# Substitutions in a minibinder against phosphoglycerate mutase

The target is phosphoglycerate mutase from Corynebacterium.

Target sequence: MVHANVYLVRHGETPTTGKVLPGRAPGLHLSARGREQAKEVAAQFSDVHAVYCSPLERTRETAAPLCEKFGLEPVLCDGILEADFGSWTGASLQELSALPEWKVVQQRPSEFRFPGGESFAEMQARVVGALEEIVRRHPGETVVCFSHADPIKAALTHYAGKPLDEFQRAKAAPGSVTRVQL

Starting binder: PLEFNLTIEEMAELAAQIRAEIEKVKAEGPPYDTEYADSLYEQVYDAYDDLLRYGDFTDEEMSAASLLYDAAWDLAELAFELYFKALAAEQ

A model of the two together, with the target as the first chain:
């Protein structure tokens, strides 16, 4: 059977990168550097059949140059949304890094649920489920999925056959493009 | 995994130097070197990200690193904004 060629793209840089945990809050847009990263993403592809995109502004903005290049409309996909950070949404990373819970997030994520939000296990299952659906729909096609750091890291960890507690070791820099390995 | 290999004072000094550079560029200088600004930001970001993940620093050390990070981010943003404005002016 011919498999889909799936690429995961983390949205480009925003003004809050490295500063706050923005979650799913609306109204966060790409920085100037983030807009350049979006153009660089588009330049990396010579053949794309479909684009899937988290519905948030920053992911749609990152997808736009690629979609324009290939004349595609992005398919909005809630399954690849950022984790629901619950009450931590909008919180300062500097302040969060001082909390005892931060070590659980970094060292034992399988044991952590954001207060009022998702657990990392729920987030991983959601994003993997969405990707399995996408893979099934696109045999032999190249598909680019625009998402966020935690979903991408969790998906890559899953397909590497590694336990969820290792997911923070994966890297997904703003504007990075990673092919999923099955 | 330690970041800058810089003291609090050295981080503050570098942040101040970057802030002075930003002010010079704003005063109608030529388009700033985006490769230099981007490289500086990436180095600071990598070290700052490691600090957040493995943080064994005082609040004062974290604050100094955050100020340096903000300065590097602002310089890179300014450099790319000026680059795009220059491209638009050329049509």
């Amino acid at each position: 059977m011919v498999h889909a060629n799936v690429y995961l793209v983390r949205h480009g840089e925003t003004p809050t990168t490295g500063k706050v945990l923005p979650g799913r809050a609306p109204g966060l847009h790409l920085s100037a550097r983030g807009r350049e990263q979006a153009k660089e993403v588009a330049a990396q592809f010579s053949d794309v059949h479909a684009v899937y995109c988290s519905p948030l502004e920053r992911t749609r903005e990152t997808a736009a140059p690629l979609c324009e290049k290939f004349g595609l409309e992005p398919v909005l996909c809630d399954g690849i949304l950022e984790a629901d950070f619950g009450s931590w949404t909008g919180a300062s990373l500097q302040e969060l890094s001082a909390l005892p819970e931060w070590k659980v997030v970094q060292q034992r994520p399988s044991e952590f649920r954001f207060p009022g939000g998702e657990s990392f296990a729920e987030m991983q299952a959601r994003v993997v489920g969405a990707l399995e659906e996408i893979v099934r729909r696109h045999p032999g096609e190249t598909v680019v999925c625009f998402s966020h750091a935690d979903p991408i890291k969790a998906a890559l960890t899953h397909y590497a056959g590694k336990p969820l507690d290792e997911f923070q070791r994966a890297k997904a820099a703003p504007g990075s493009v990673t092919r999923v390995q099955l | 995994p330690l970041e800058f290999n810089l003291t609090i004072e050295e981080m503050a000094e570098l942040a101040a130097q970057i802030r002075a550079e930003i002010e010079k560029v704003k005063a109608e200088g030529p388009p700033y070197d985006t490769e230099y600004a981007d490289s500086l930001y990436e180095q600071v970001y990598d070290a700052y990200d490691d600090l957040l993940r493995y943080g064994d620093f005082t609040d004062e050390e974290m604050s100094a690193a955050s100020l340096l990070y903000d300065a590097a981010w602002d310089l890179a943003e300014l450099a790319f904004e000026l680059y795009f404005k220059a491209l638009a002016a050329e049509q």

Every structure and every effect on binding described here is computed, not measured.

## 1. D50L and L52F

With the starting binder as the template, what do D50L and L52F in helix 2 do?

Result: The mutant is predicted to bind more weakly. In the template, Asp50 grazes target Lys171 and the Leu52 backbone hydrogen-bonds to target Trp102. The mutant cannot be placed reliably, so contacts cannot show whether lost charge or added bulk matters.

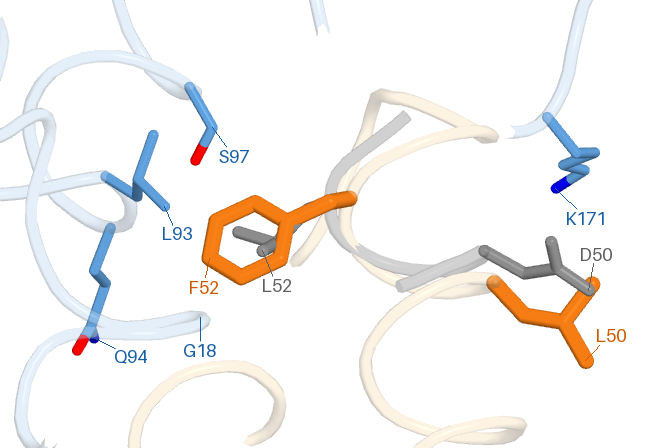
L52F and D50L laid onto the template's pose, with old side chains gray, new ones orange, and target residues including Leu93 and Lys171 blue. Only one of the repeated predictions is pictured each time, with dashes for its possible hydrogen bonds; the text counts only contacts that most of the models share.

## 2. F84E

What happens when F84E puts an acid in helix 3?

Result: Predicted affinity is much higher, and this mutant becomes the template. Binder Phe84 lay against target Ala32 and Glu36. Glutamate keeps the Ala32 contact and forms a salt bridge with target Arg35, which probably explains the gain.

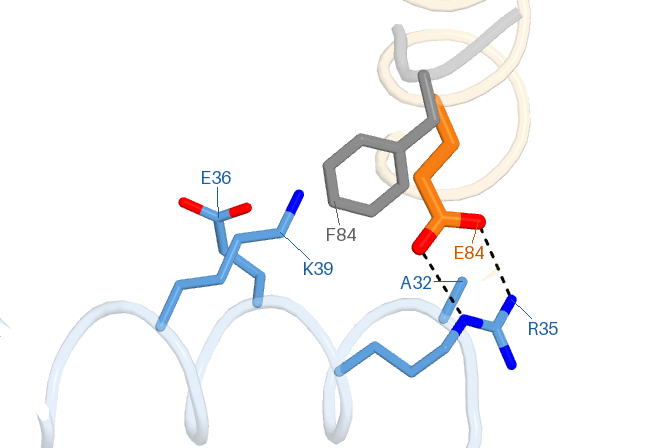
F84E beside target Ala32, Arg35 and Glu36.

## 3. L52Y and W73H

How does the binder fare with L52Y in helix 2 and W73H in helix 3?

Result: It is predicted to bind far more weakly. Template Leu52 touches target Leu93 and Trp102, while template Trp73 meets target Glu13, Pro15 and Ser31. The mutant's placement is uncertain, and neither substitution can be blamed separately.

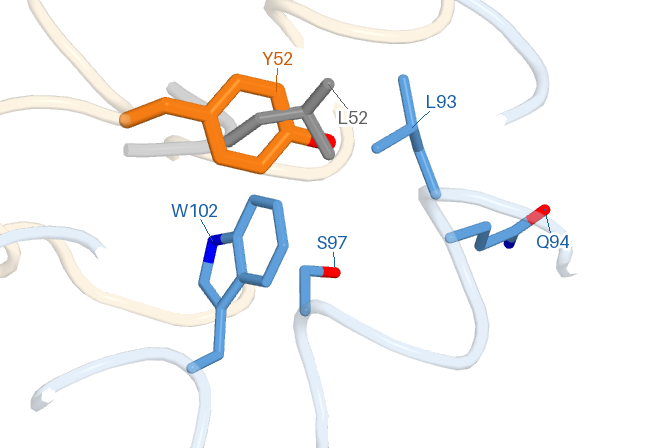
L52Y near target Leu93, Gln94, Ser97 and Trp102.

## 4. S66F and A76V

What follows from enlarging two helix 3 side chains with S66F and A76V?

Result: The mutant is predicted to bind more tightly, and both substitutions carry forward. Binder Ser66 only brushed target Gln94, whereas phenylalanine rests against target Lys19. Binder Val76 packs against target Arg33, which alanine hardly reached. Lysine and arginine have hydrocarbon stems that nonpolar groups can cover, so either substitution could contribute.

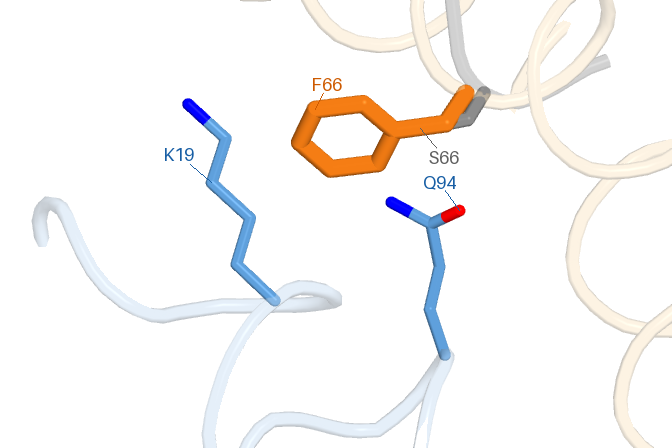
S66F with target Lys19 and Gln94.

## 5. R53G and D59L

How do R53G in helix 2 and D59L in helix 3 affect binding?

Result: Predicted affinity is about the same, so the template stays. Glycine gives up binder Arg53's hydrogen bond to the target Gln168 backbone, but removes a positive charge near target Lys153 and Lys171. Binder Leu59 newly reaches target Ala98. Gains and losses may cancel.

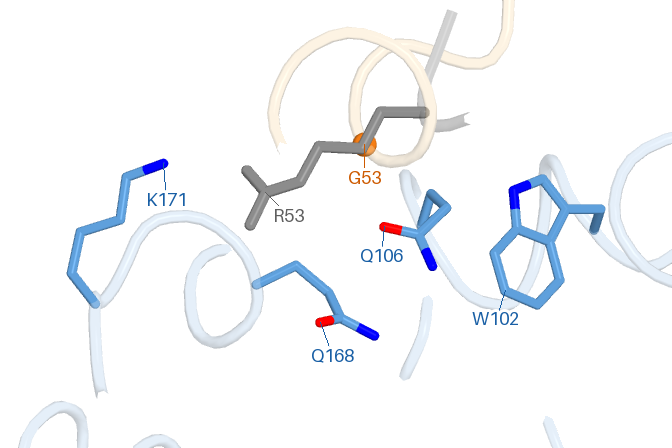
R53G among target Trp102, Gln106, Gln168 and Lys171.

## 6. F66A and E84L

What is the effect of F66A with E84L in helix 3?

Result: Predicted affinity is much lower. No dependable pose emerges, but alanine lacks the ring that covered target Lys19, and leucine cannot form a salt bridge with target Arg35. Either loss, or both, could be responsible.

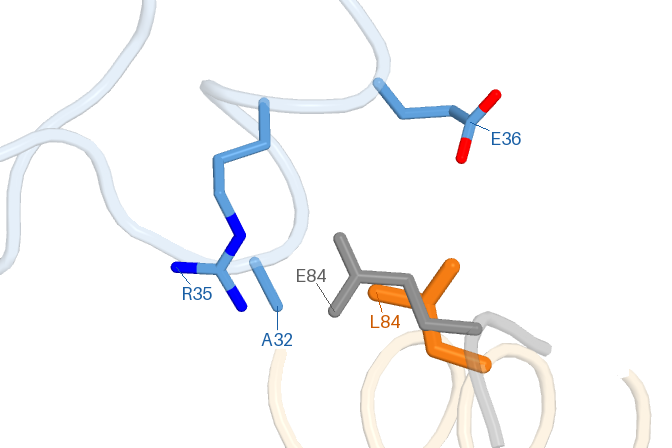
E84L beside target Ala32, Arg35 and Glu36.

## 7. F80Y

Does adding a hydroxyl in helix 3 through F80Y matter?

Result: Predicted binding hardly changes, and the template keeps Phe80. Both rings lie against target Ala32, Arg33 and Glu36, suggesting that the hydroxyl adds little to this packing.

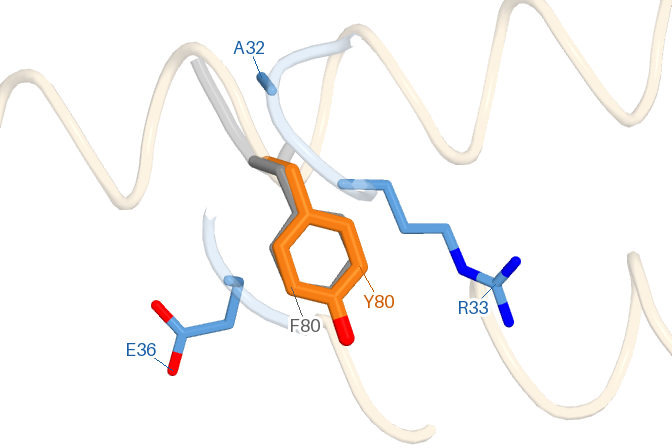
F80Y against target Ala32, Arg33 and Glu36.

## 8. W73H

What does W73H do alone?

Result: This mutant is predicted to bind more tightly and becomes the template. Like tryptophan, binder His73 hydrogen-bonds to target Glu13 and touches Pro15. It leaves target Ser31, but gains a hydrogen bond to the Thr14 backbone and contact with Lys19. A compact ring with two nitrogens seems to suit this polar loop. Elsewhere, binder Tyr45 gains a hydrogen bond to target Arg10, while binder Glu42 loses its salt bridge with target Arg33.

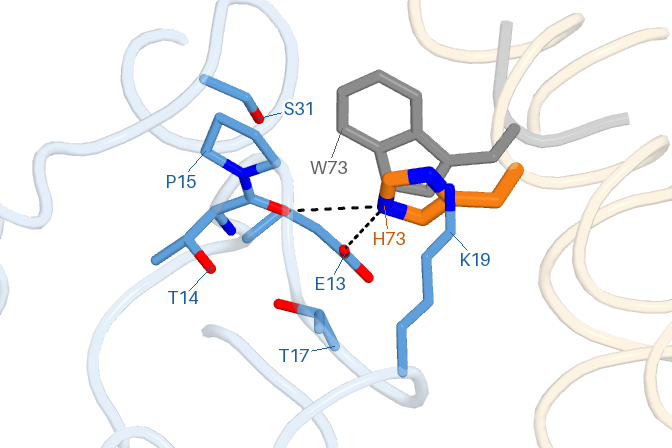
W73H with target Glu13, Thr14, Pro15 and Lys19.

## 9. F57H and E77M

What comes of F57H in the loop before helix 3 and E77M within that helix?

Result: Predicted affinity stays level, and neither is kept. Binder His57 makes less contact with target Ser97 than phenylalanine did. Binder Met77 trades glutamate's hydrogen bonds to target Ser31 and the Ala32 backbone for packing against Pro15. Removing a negative charge near target Glu13 may help offset the losses.

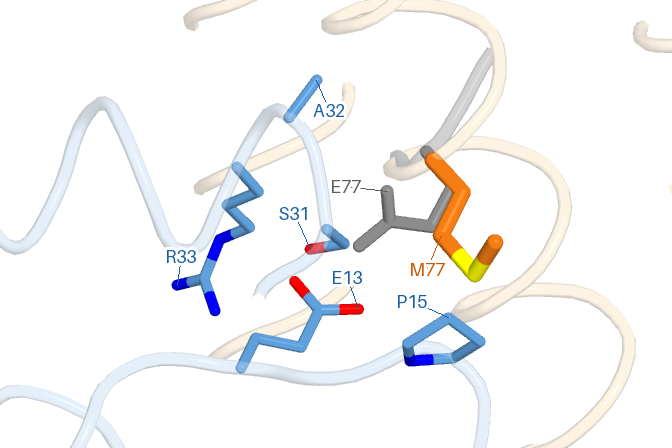
E77M near target Glu13, Pro15, Ser31 and Ala32.

## 10. Y54L and H73Y

How does the loop substitution Y54L perform alongside H73Y?

Result: The pair is predicted to bind more weakly. Binder Leu54 loses tyrosine's contact with target Arg169. Binder Tyr73 leans on target Glu13 without histidine's hydrogen bonds, and binder Asp74 loses its salt bridge with target Lys19. A disrupted polar network is plausible, although the substitutions are not tested apart.

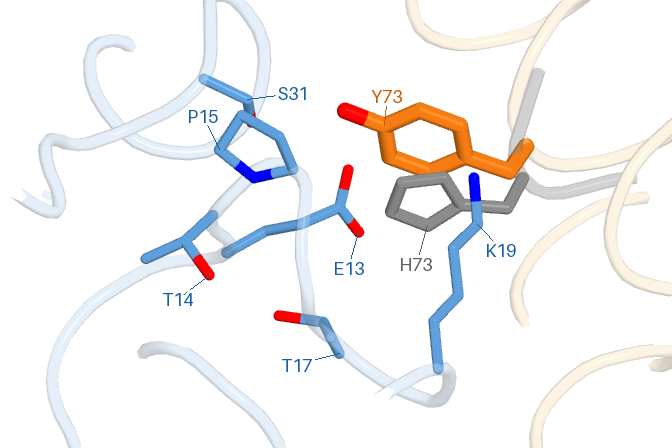
H73Y with target Glu13, Thr14, Pro15 and Lys19.

## 11. L52Y and F80Y

What if L52Y and F80Y are combined?

Result: Predicted affinity is essentially unchanged, and the template stands. Both residues keep their contacts. Binder Tyr52 still packs against target Leu93 and Trp102, and its hydrogen bonds to Trp102 and Gln106 use its backbone, which may explain the tolerance. This mutant includes the pair from mutant 3, so that pair's effect apparently depends on the surrounding sequence.

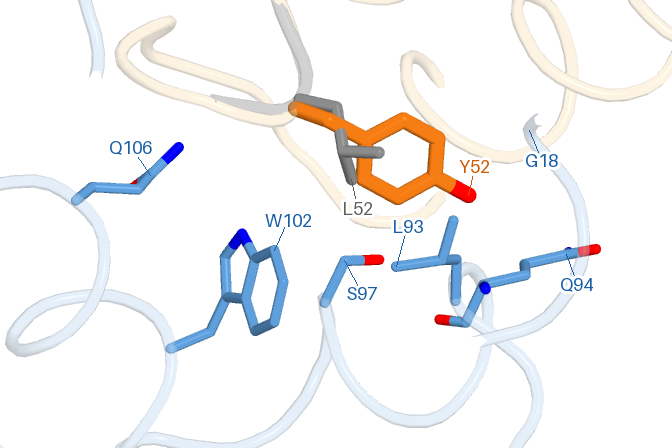
L52Y among target Leu93, Trp102 and Gln106.

## 12. D70L

What happens when D70L makes a helix 3 position nonpolar?

Result: The mutant is predicted to bind much more weakly. Leucine still touches target Lys19, but binder Asp70's salt bridge is gone, and binder His73 and Asp74 also lose their contacts with that lysine. Packing apparently cannot replace charge pairing here.

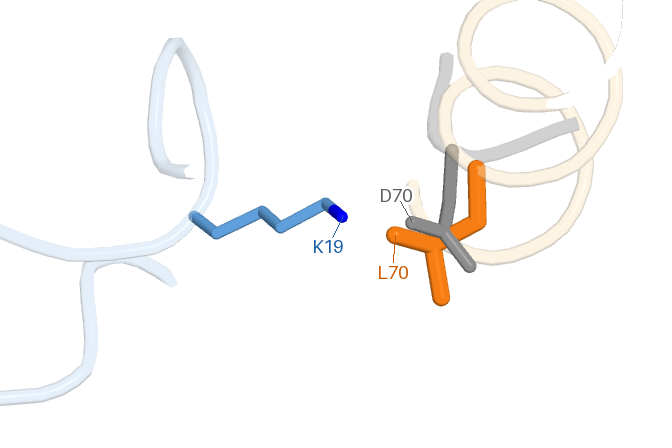
D70L beside target Lys19.

## 13. D38E and H73R

How does the template respond to D38E in helix 2 together with H73R?

Result: Predicted affinity is far lower. Binder Glu38 preserves the salt bridge with target Arg33 but approaches negatively charged target Glu40. Binder Arg73 exchanges hydrogen bonds to target Glu13 and Thr14 for one to the Pro15 backbone, and brings positive charge near Lys19. Repulsion at either site could contribute.

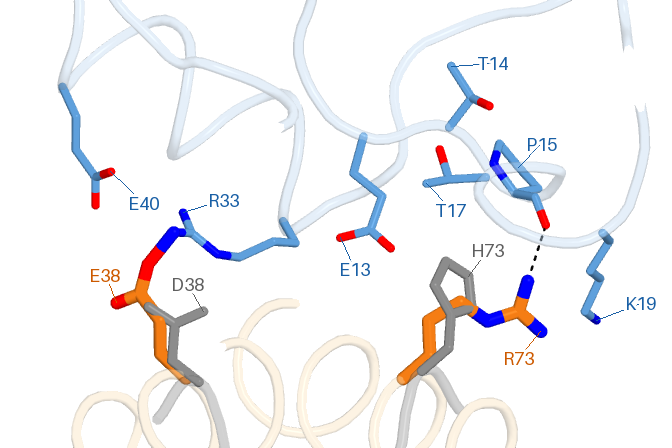
H73R and D38E with target Glu13, Pro15, Lys19, Arg33 and Glu40.

## 14. P30K and E42K

What do P30K in a loop and E42K in helix 2 bring?

Result: Predicted affinity is higher, and both enter the template. Their own contacts do not explain this: binder position 30 has no lasting target contact before or after, and binder Lys42 sits near the like charge of target Arg33. The benefit may be indirect, since new hydrogen bonds link binder Tyr54, His73 and Glu77 to target Lys171, Lys19 and the Arg33 backbone, respectively.

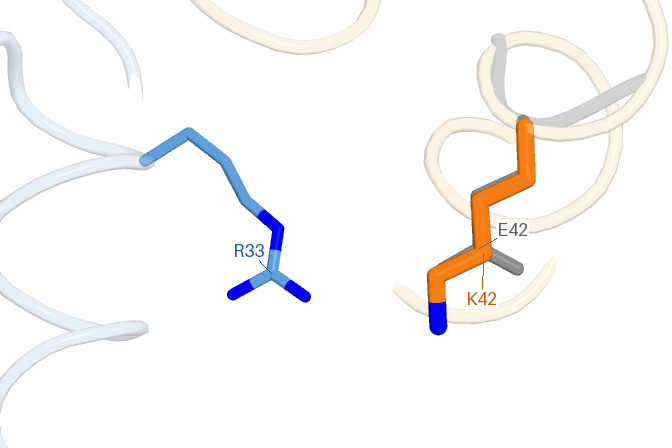
E42K beside target Arg33.

## 15. D50N

Does neutralizing a helix 2 acid with D50N change anything?

Result: The mutant is predicted to bind about as tightly, and the template retains Asp50. Its salt bridge with target Lys171 becomes a hydrogen bond in the mutant, so a neutral polar partner seems sufficient.

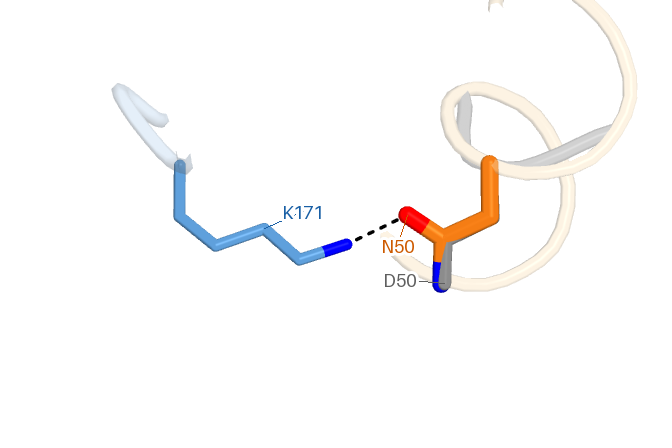
D50N beside target Lys171.

## 16. R53F

What does an aromatic ring do in helix 2 with R53F?

Result: Predicted affinity is similar, so the template remains. Binder Arg53 pairs with target Asp150 but lies near positively charged Lys153. Phenylalanine has neither interaction, keeps contact with target Gln168 and adds Trp102, while binder Asp49 loses its salt bridge with target Lys153. These changes may balance.

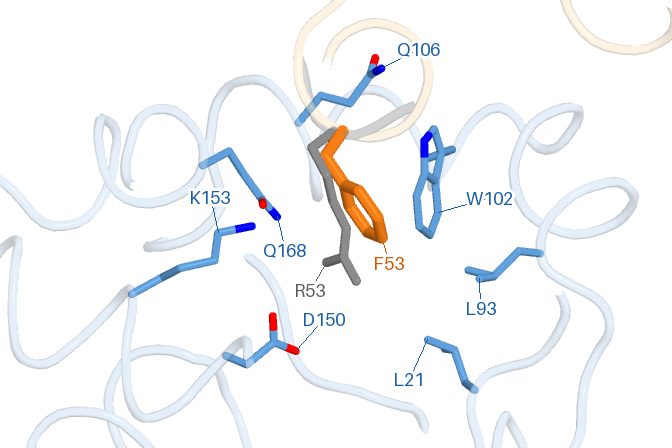
R53F among target Trp102, Asp150, Lys153 and Gln168.

## What the predictions favor

The best design is mutant 14, which carries P30K, E42K, S66F, W73H, A76V and F84E and is predicted to bind far more tightly than the start.

Final sequence: PLEFNLTIEEMAELAAQIRAEIEKVKAEGKPYDTEYADSLYKQVYDAYDDLLRYGDFTDEEMSAAFLLYDAAHDLVELAFELYEKALAAEQ

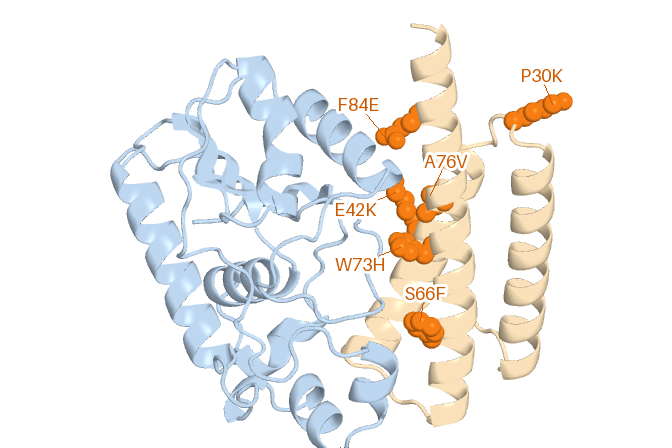
The final complex, with the target pale blue, the binder pale orange and side chains that differ from the start as orange spheres.

The clearest preferences lie in binder helix 3. The predictions favor an acid at position 84 facing target Arg35, an acid at 70 facing target Lys19, and histidine at 73 hydrogen-bonding to target Glu13 and Thr14. Binder Phe66 and Val76, which add nonpolar bulk, are supported only as a pair, as are Lys30 and Lys42.

In the later templates, binder position 80 accepts phenylalanine or tyrosine, 52 leucine or tyrosine, 50 aspartate or asparagine, and 53 arginine or phenylalanine.

Above all, the predictions disfavor replacing the binder's acid at 70 with leucine. Evidence from paired substitutions also argues against tyrosine or arginine at 73, and against removing the ring at 66 together with the charge at 84.